The target is a PilZ domain-containing protein from Rhizobiaceae.

Target sequence: MEQPDRRRQPRLRALKAGRAILPGGHSTFDCMIRNLSPLGAKVSFESTADIPPQFRLRLEDGTTHDCAVKWRSPREIGVEFLDALAS

Starting antibody Fv, with heavy chain (HC) and light chain (LC) each numbered sequentially: VH: QVQLVQSGAEVKKPGSSVKVSCKASGGSFKYLTISWVRQAPGQGLEWMGRITFAWGTANYAQKFQGRVTITADKSTSTAYMELSSLRSEDTAVYYCARRDYDKSHSPNALLYWGQGTLVTVSS VL: DIQMTQSPSSVSASVGDRVTITCRASQGIRNYLAWYQQTPGKAPKLLIYAASSLQSGVPSRFSGSGSGTDFTLTISSLQPEDFATYYCQQSYLRPYTFGPGTKVDIK

Computed backbone of the complex, before any changes:
């Protein structure tokens, strides 16, 4: 879900930077994380064409999540966190 | 052709454990996820959990948390579901199922199903 | 957990009839809804994914609609091979719960 309005600073970094790590560990893609929750996130990429159906997401703070794609557009992917506990 | 082949039927006593196997063949295995669904006689379908092979990550329905363990062996493309502390209400057909990783934007829709494994729990 | 309900629990219909089955989620699940057909003694078969997308190889007489909490499976002209039980399943939040099923009997 979208977060509330953040109009005070038009260029403010409201997003968390991250990196998508593909299985095997040889390929990574820079990304920005939106709508982060304990169960999932919306993740923005320059392009989603090469992002596989599963990847590991690493945030700048060292946090990692095992992700499965729930939906995809040319620049965004909605993910479910596979390593999160349900309820 | 994509197939899921499960181990054979089992008869178990209350308090024991059962381990059902599910071997995947055909199709791509790189992003394989195997889900486990059971169906008691005359009843509906109940999602138990799943495992992703790429990372070894398993998720369980809370109802089964602590009693179910789902594991995977990448080298044989086989998933295992073990249910412990069996009770008579665990009598069911246990299915494994997977999605088509190549084409789906609905990653949890279950396209391919195993033949089912009947587990009977009786004294 | 998200509860799924289905209506009716059963229906008797003739070949050629239009059959409508509804599925309701206890909270919004967007379009993360699948429909399955199960004949006696067999594993379920995927018919519809993403609420309205017809799975490859499934006859066009099957269609799905809805979003949010209310969903419908329609069989436009019932065939003899369609007598079965139909289940919806949400894939929005774990556990990915199924509806209780709707049994369609051919008269």
């Amino acid at each position: 879900m979208e977060q509330p309005d953040r109009r005070r600073q038009p260029r403010l970094r409201a997003l968390k930077a991250g990196r998508a790590i593909l299985p095997g560990g040889h390929s990574t893609f820079d990304c920005m994380i939106r709508n982060l929750s304990p169960l999932g996130a919306k993740v923005s990429f320059e392009s989603t064409a090469d992002i596989p159906p599963q990847f590991r997401l690493r945030l700048e703070d060292g946090t990692t999540h095992d992700c499965a794609v729930k939906w995809r557009s040319p620049r965004e992917i909605g993910v479910e966190f596979l390593d999160a506990l349900a309820s | 052709q994509v197939q899921l082949v499960q181990s054979g039927a089992e008869v178990k006593k209350p308090g024991s454990s059962v381990k059902v196997s599910c071997k995947a063949s055909g199709g791509s295995f790189k992003y394989l996820t195997i889900s486990w669904v059971r169906q008691a006689p005359g009843q509906g379908l109940e999602w138990m959990g799943r495992i992703t092979f790429a990372w070894g990550t398993a998720n369980y329905a809370q109802k089964f948390q602590g009693r179910v363990t789902i594991t995977a062996d990448k080298s044989t493309s086989t998933a295992y579901m073990e249910l412990s502390s069996l009770r008579s209400e665990d009598t069911a057909v246990y299915y494994c199922a997977r999605r088509d990783y190549d084409k789906s934007h609905s990653p949890n829709a279950l396209l391919y199903w195993g033949q089912g494994t009947l587990v009977t729990v009786s004294s | 957990d998200i509860q799924m309900t289905q209506s009716p629990s059963s229906v008797s219909a003739s070949v050629g009839d239009r059959v409508t089955i509804t599925c309701r989620a206890s909270q919004g699940i967007r379009n993360y809804l699948a429909w399955y057909q199960q004949t006696p003694g067999k594993a379920p078969k995927l018919l519809i994914y993403a609420a309205s997308s017809l799975q490859s190889g499934v006859p066009s007489r099957f269609s799905g609609s809805g979003s949010g909490t209310d969903f419908t499976l329609t069989i436009s002209s019932l065939q003899p091979e369609d007598f079965a039980t139909y289940y919806c399943q949400q894939s929005y939040l774990r556990p990915y719960t199924f509806g209780p099923g709707t049994k369609v009997d051919i008269k």

The effect of each sequence change is inferred from predicted structures, so contacts and outcomes alike are computed, not measured.

## Mutant 1: HC Y31T and P107T

Q: HC Y31, in CDR-H1, lies against target P23, P52, P53 and Q54, and its backbone hydrogen-bonds to Q54. HC P107, in CDR-H3, has no lasting contact. Do Y31T and P107T strengthen predicted binding?

A: No, predicted binding weakens sharply, and the model cannot place the antibody reliably. Threonine is probably too small to cover the target's prolines as a ring does, though P107T may share the blame. The starting design remains the template, our best so far.

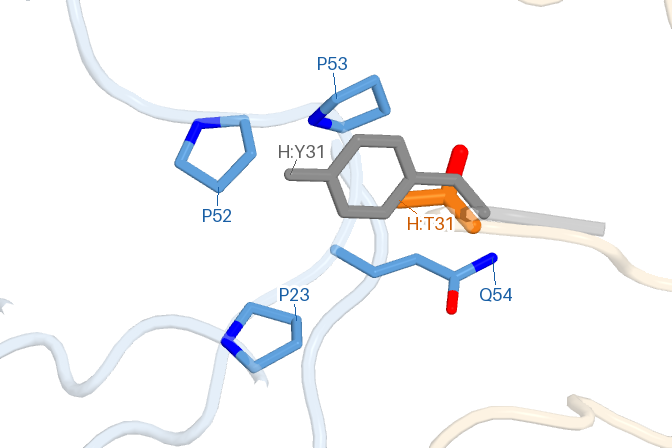
HC Y31T overlaid on the earlier pose near target P23, P52, P53 and Q54, with the old side chain gray, the new one orange and target residues blue. Throughout, dashed lines are the polar contacts of just the one model drawn; only those that persist from model to model count as bonds in the text.

## Mutant 2: HC L32H

Q: HC L32, in CDR-H1, only grazes target Q54. If we introduce L32H, should we expect improvement?

A: No, expect a decline, with an uncertain pose. Such a faint contact hardly explains the loss, but leucine may support the loop in a way that polar histidine cannot.

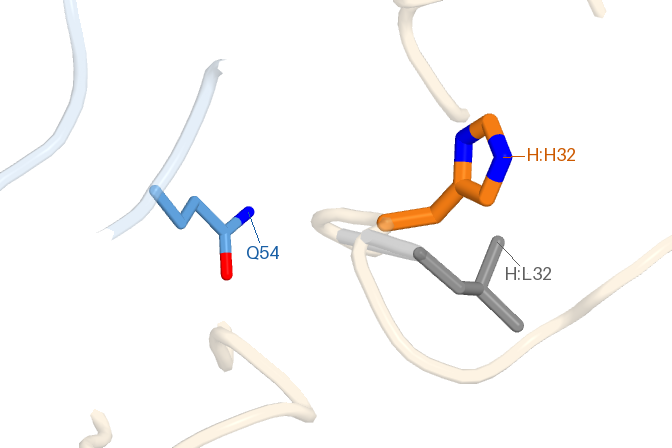
HC L32H overlaid on the earlier pose beside target Q54.

## Mutant 3: HC W55I and LC Y92E

Q: HC W55, in CDR-H2, covers target L22, P23, F55, R56 and D66. LC Y92, in CDR-L3, hydrogen-bonds to target K70 through its backbone. Is complex formation favoured by W55I with Y92E?

A: Favoured, the model predicts, and this becomes the template. HC I55 meets a smaller patch: target Q54, F55 and D66. LC E92 keeps the backbone bond and adds a salt bridge to K70, although positive LC R30 now also sits near that lysine. The new charge pair is a plausible source of the gain, but neither substitution is tested alone.

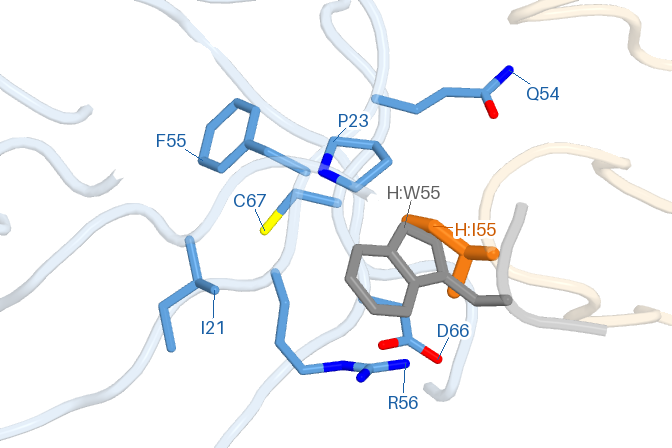
HC W55I among target P23, Q54, F55, R56 and D66.

## Mutant 4: LC R94M

Q: LC R94, in CDR-L3, forms a salt bridge with target E80 and a hydrogen bond to the backbone of target F81. Does R94M bring stronger predicted binding than the template's?

A: No, predicted binding is far weaker, and no dependable pose emerges. Methionine is long and flexible like arginine, but has neither its charge nor its hydrogen-bond donors, which this site appears to need.

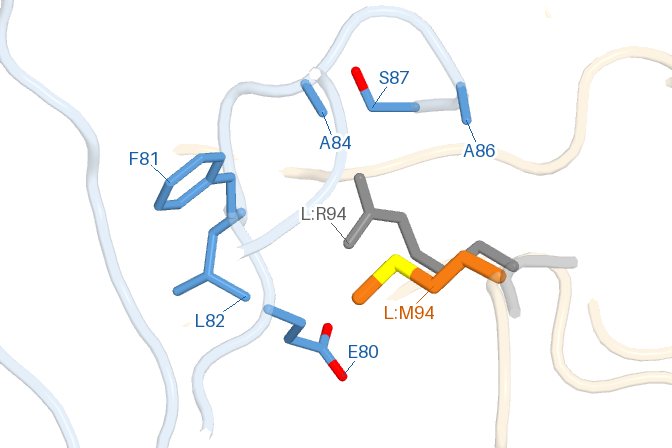
LC R94M overlaid on the earlier pose near target E80 and F81.

## Mutant 5: HC T57W and N108Q

Q: HC T57, in CDR-H2, hydrogen-bonds to target D66 and rests against target L82. HC N108, in CDR-H3, brushes target E80. Should we expect T57W with N108Q to improve the binder?

A: No, expect a steep decline and an unresolved binding arrangement. Tryptophan removes the hydroxyl and may crowd the site, while the longer glutamine could disturb the contacts around E80. Their effects cannot be separated.

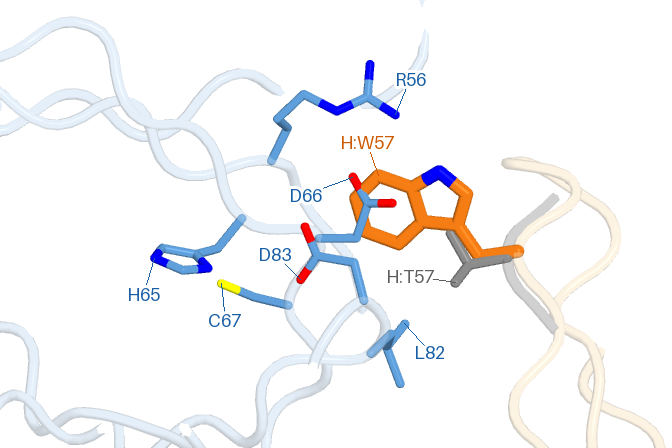
HC T57W overlaid on the earlier pose near target D66 and L82.

## Mutant 6: HC T52N and LC L93Q

Q: HC T52, in CDR-H2, nestles against target Q54 and L82, and LC L93, in CDR-L3, touches target L39. Do T52N and L93Q favour or disfavour the complex?

A: They strongly disfavour it in the prediction, which leaves the pose in doubt. Each puts a polar amide next to a target leucine, so lost hydrophobic contact at either site is a reasonable guess.

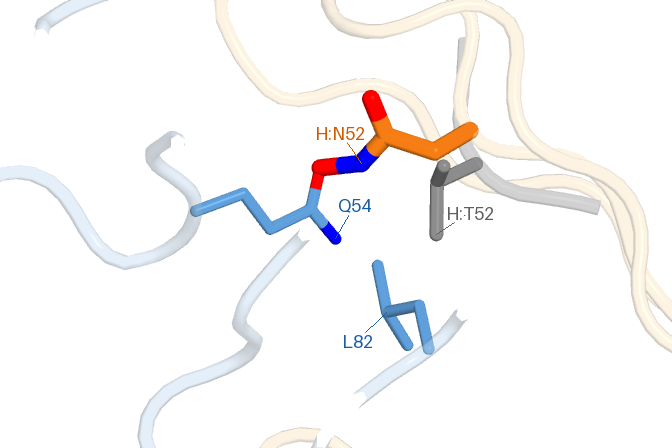
HC T52N beside target Q54 and L82.

## Mutant 7: HC I55F

Q: HC I55 contacts target Q54, F55 and D66. Does I55F strengthen predicted binding?

A: Yes, stronger binding is predicted, giving a new template. Phenylalanine keeps those partners and also reaches target R56 and L82, although HC A54 loses its packing with target P23. A flat ring seems to cover this stretch of strands better than isoleucine does. It is never compared directly with the original tryptophan.

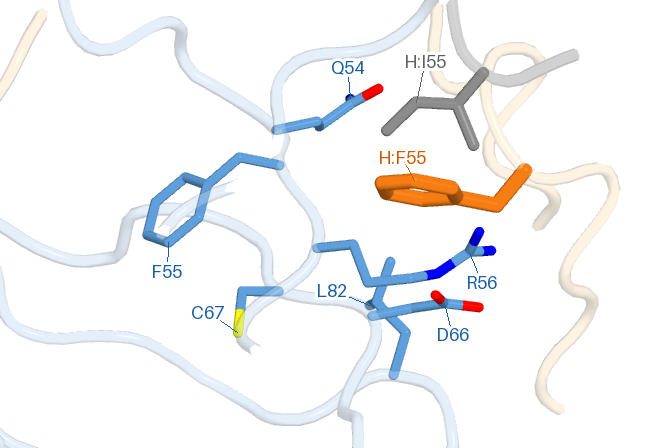
HC I55F among target Q54, F55, R56, D66 and L82.

## Mutant 8: HC A54V

Q: HC A54, in CDR-H2, now only skims target P23 and Q54. If we introduce A54V, should we expect a better binder?

A: Yes, improvement is expected, and V54 joins the template. Valine sits snugly against both residues. Its two extra methyl groups probably fill a gap left by alanine, restoring the contact with P23.

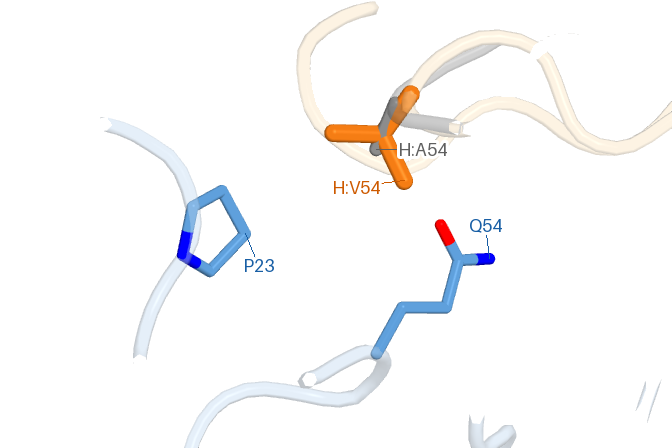
HC A54V beside target P23 and Q54.

## Mutant 9: HC S106Y

Q: HC S106, in CDR-H3, makes glancing contact with target K70. Is complex formation favoured or disfavoured by S106Y?

A: Neither; predicted formation is about the same, so the template stands. The tyrosine finds no steady partner, which may be why its bulk adds nothing. Elsewhere, LC R94 regains its bond to the target F81 backbone, without evident benefit.

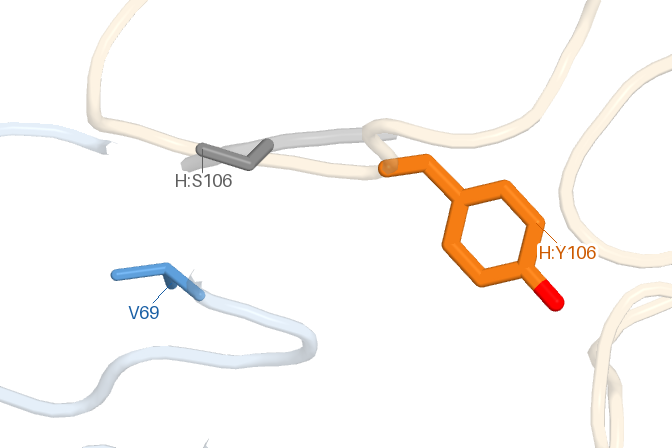
HC S106Y near target V69.

## Mutant 10: HC A58T, HC S106Y and LC Y32F

Q: HC A58, in CDR-H2, has no lasting target contact, HC S106 grazes target K70, and LC Y32, in CDR-L1, lies against that lysine. Do A58T, S106Y and Y32F together strengthen predicted binding?

A: Yes, predicted binding is stronger, and all three enter the template. LC F32 keeps K70 and adds target W71, which HC Y106 also meets. HC T58 stays out of contact. Losing the LC tyrosine's hydroxyl may let the ring settle against the tryptophan, but the credit cannot be assigned to one substitution.

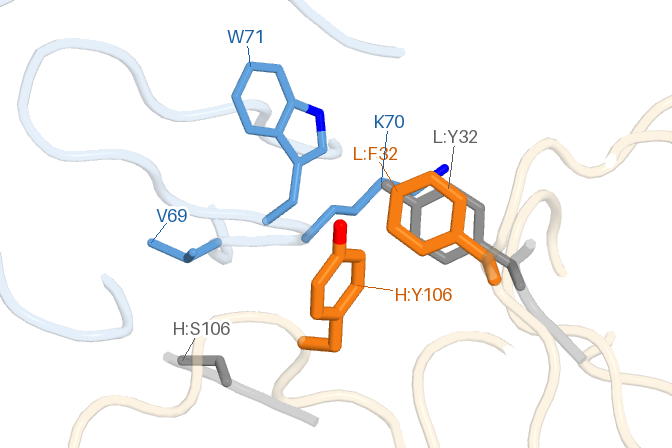
LC Y32F and HC S106Y near target V69, K70 and W71.

## Mutant 11: HC H105G

Q: HC H105, in CDR-H3, hydrogen-bonds to the backbone of target R72 through both its backbone and its side chain. Should we expect H105G to improve the binder?

A: No, expect no meaningful change, and the template keeps histidine. Glycine holds no steady contact, so those bonds apparently contribute little, perhaps because water can satisfy the same groups.

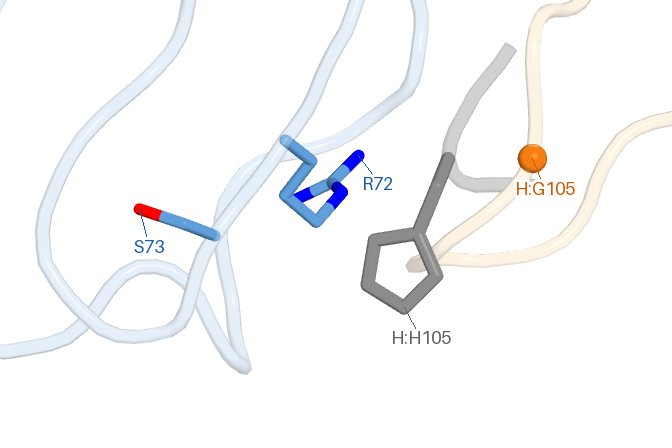
HC H105G near target R72 and S73.

## Mutant 12: HC F29L, H105G and P107Y

Q: HC F29, in CDR-H1, has no regular target partner. HC H105 bonds to target R72, and HC P107 now rests on target V69. Do F29L, H105G and P107Y favour the complex?

A: Predicted formation is essentially unaffected, and none is kept. HC L29 remains out of contact, and HC G105 only brushes target V69 and K70. HC Y107 meets target W71 and forms a backbone-to-backbone bond with K70, using an amide hydrogen that proline lacks. HC N108 also gains a bond to target E80. The loop may simply be trading equivalent contacts.

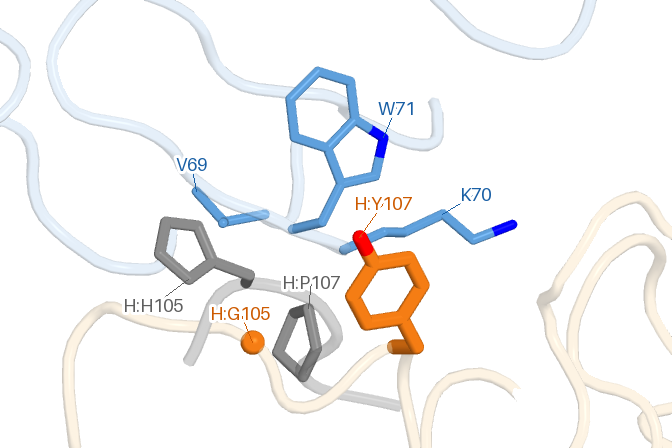
HC P107Y and H105G near target V69, K70 and W71, with the old binder overlaid on the new pose.

## Mutant 13: HC R99H

Q: HC R99, in CDR-H3, just reaches target P53 and Q54. Does R99H bring stronger predicted binding?

A: No; predicted binding roughly matches the template, which stays. Histidine makes no stable contact. HC Y101 gains target A68 and HC N108 bonds to target E80, while HC Y31 loses target P23. These shifts may offset one another.

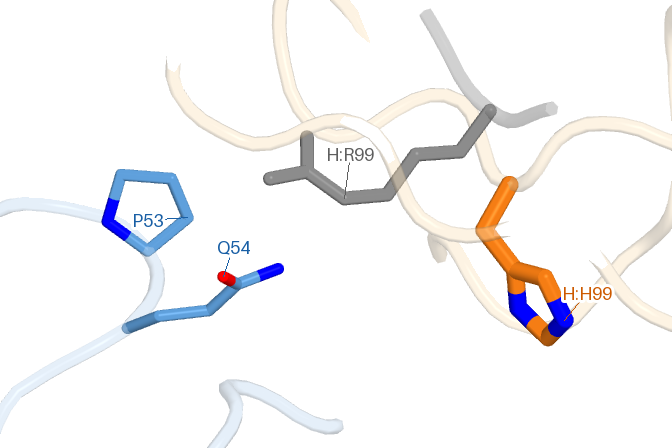
HC R99H near target P53 and Q54.

## Mutant 14: HC Y106S

Q: HC Y106 leans on target W71. If we revert it with Y106S, should we expect improvement?

A: No, expect little change, and the template retains tyrosine. Serine merely grazes target K70, so the ring looks dispensable. That points to LC Y32F, HC A58T or both for the gain in mutant 10, with LC F32 the likelier because it touches the target.

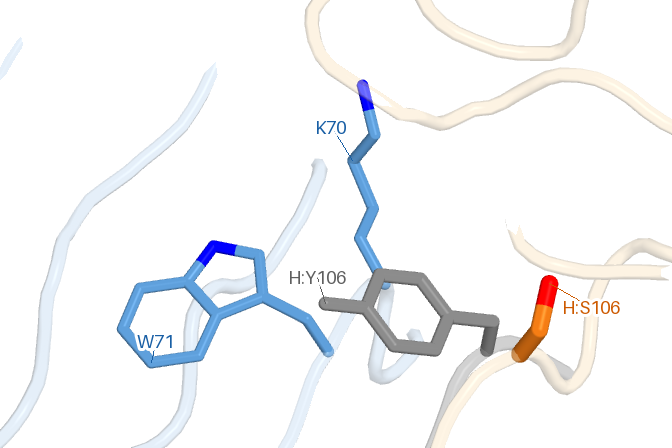
HC Y106S near target K70 and W71.

## Mutant 15: HC F29L, R99H and P107Y

Q: HC F29 has no steady contact, HC R99 skims target P53 and Q54, and HC P107 touches target V69. Is the complex favoured or disfavoured by F29L, R99H and P107Y?

A: Neither, by prediction, so the template is unchanged. HC L29 and H99 hold no target contact. HC Y107 again bonds to the target K70 backbone and meets W71, and HC N108 bonds to target E80. The contacts do not explain why these additions bring no gain.

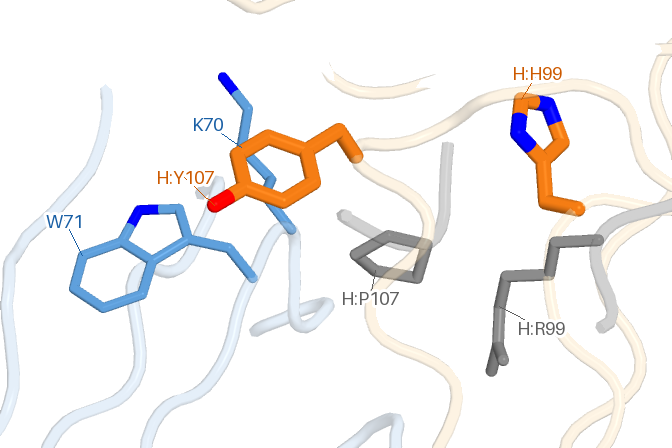
HC P107Y and R99H, with target K70 and W71 drawn and the old binder overlaid on the new pose.

## Mutant 16: HC P107L

Q: HC P107 sits against target V69. Does P107L strengthen predicted binding?

A: No; predicted binding stays level, and proline is kept. Leucine gives up V69 and only brushes target K70. In this template, neither that contact nor proline's rigidity seems essential.

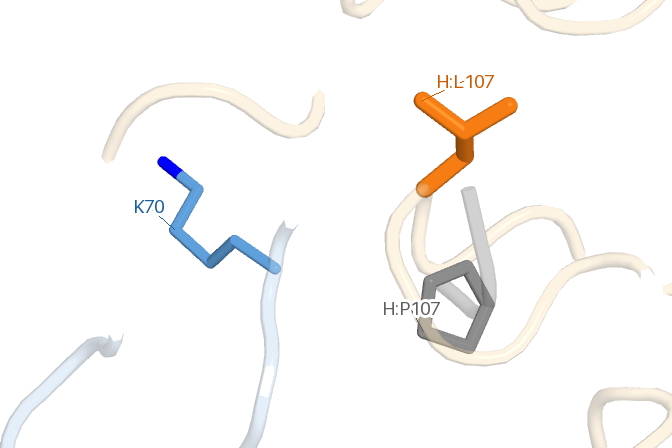
HC P107L near target K70, with the old binder overlaid on the new pose.

## Mutant 17: HC R99K

Q: HC R99 lightly touches target P53 and Q54. If we introduce R99K, should we expect a better binder?

A: No, expect much the same result, and arginine stays. Lysine keeps the charge but has no steady target contact. Since histidine is tolerated too, this side chain probably matters little to the interface.

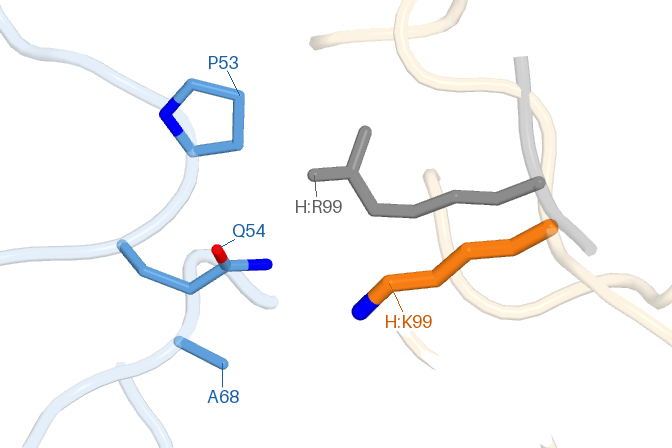
HC R99K near target P53, Q54 and A68.

## What this target wants

The best design overall is mutant 10, carrying HC A54V, W55F, A58T and S106Y with LC Y32F and Y92E. It has a confidently modelled interface and is predicted to bind far better than the start.

Final sequence: VH: QVQLVQSGAEVKKPGSSVKVSCKASGGSFKYLTISWVRQAPGQGLEWMGRITFVFGTTNYAQKFQGRVTITADKSTSTAYMELSSLRSEDTAVYYCARRDYDKSHYPNALLYWGQGTLVTVSS VL: DIQMTQSPSSVSASVGDRVTITCRASQGIRNFLAWYQQTPGKAPKLLIYAASSLQSGVPSRFSGSGSGTDFTLTISSLQPEDFATYYCQQSELRPYTFGPGTKVDIK

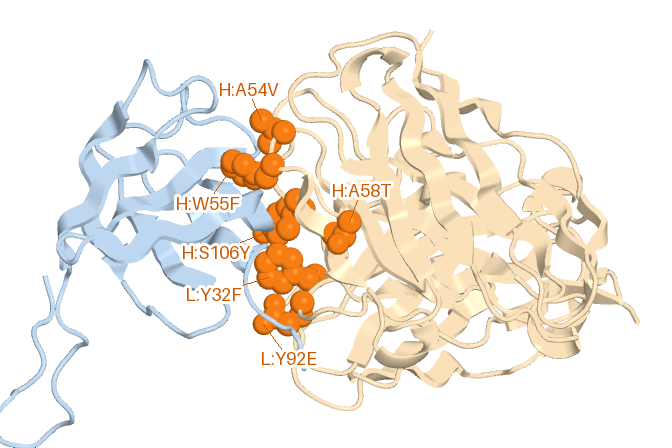
The final complex, with the target pale blue, the binder pale orange and side chains that differ from the start as orange spheres.

The predictions favour close, largely hydrophobic packing from the heavy chain. The clearest gains come from valine at HC 54, against target P23 and Q54, and phenylalanine at HC 55, across target Q54, F55, D66 and L82. Nearby, HC Y31 covers the target's prolines, and small threonines at HC 52 and 57 meet target L82.

From the light chain, the predictions favour complementary charge. LC R94 pairs with target E80, which also engages HC R50 and LC Y96. Target K70 appears well served by an acid at LC 92 and a nonpolar ring at LC 32 that also reaches target W71, though both arrive alongside other substitutions.

The predictions argue against removing the charge at LC 94 or putting histidine at HC 32. Shrinking HC Y31, enlarging HC T57 and placing amides at HC 52 or LC 93 are also suspect, on evidence from paired substitutions. In the later templates, HC 99 and 105 to 107 tolerate several side chains, but extra contacts there bring no predicted gain on their own.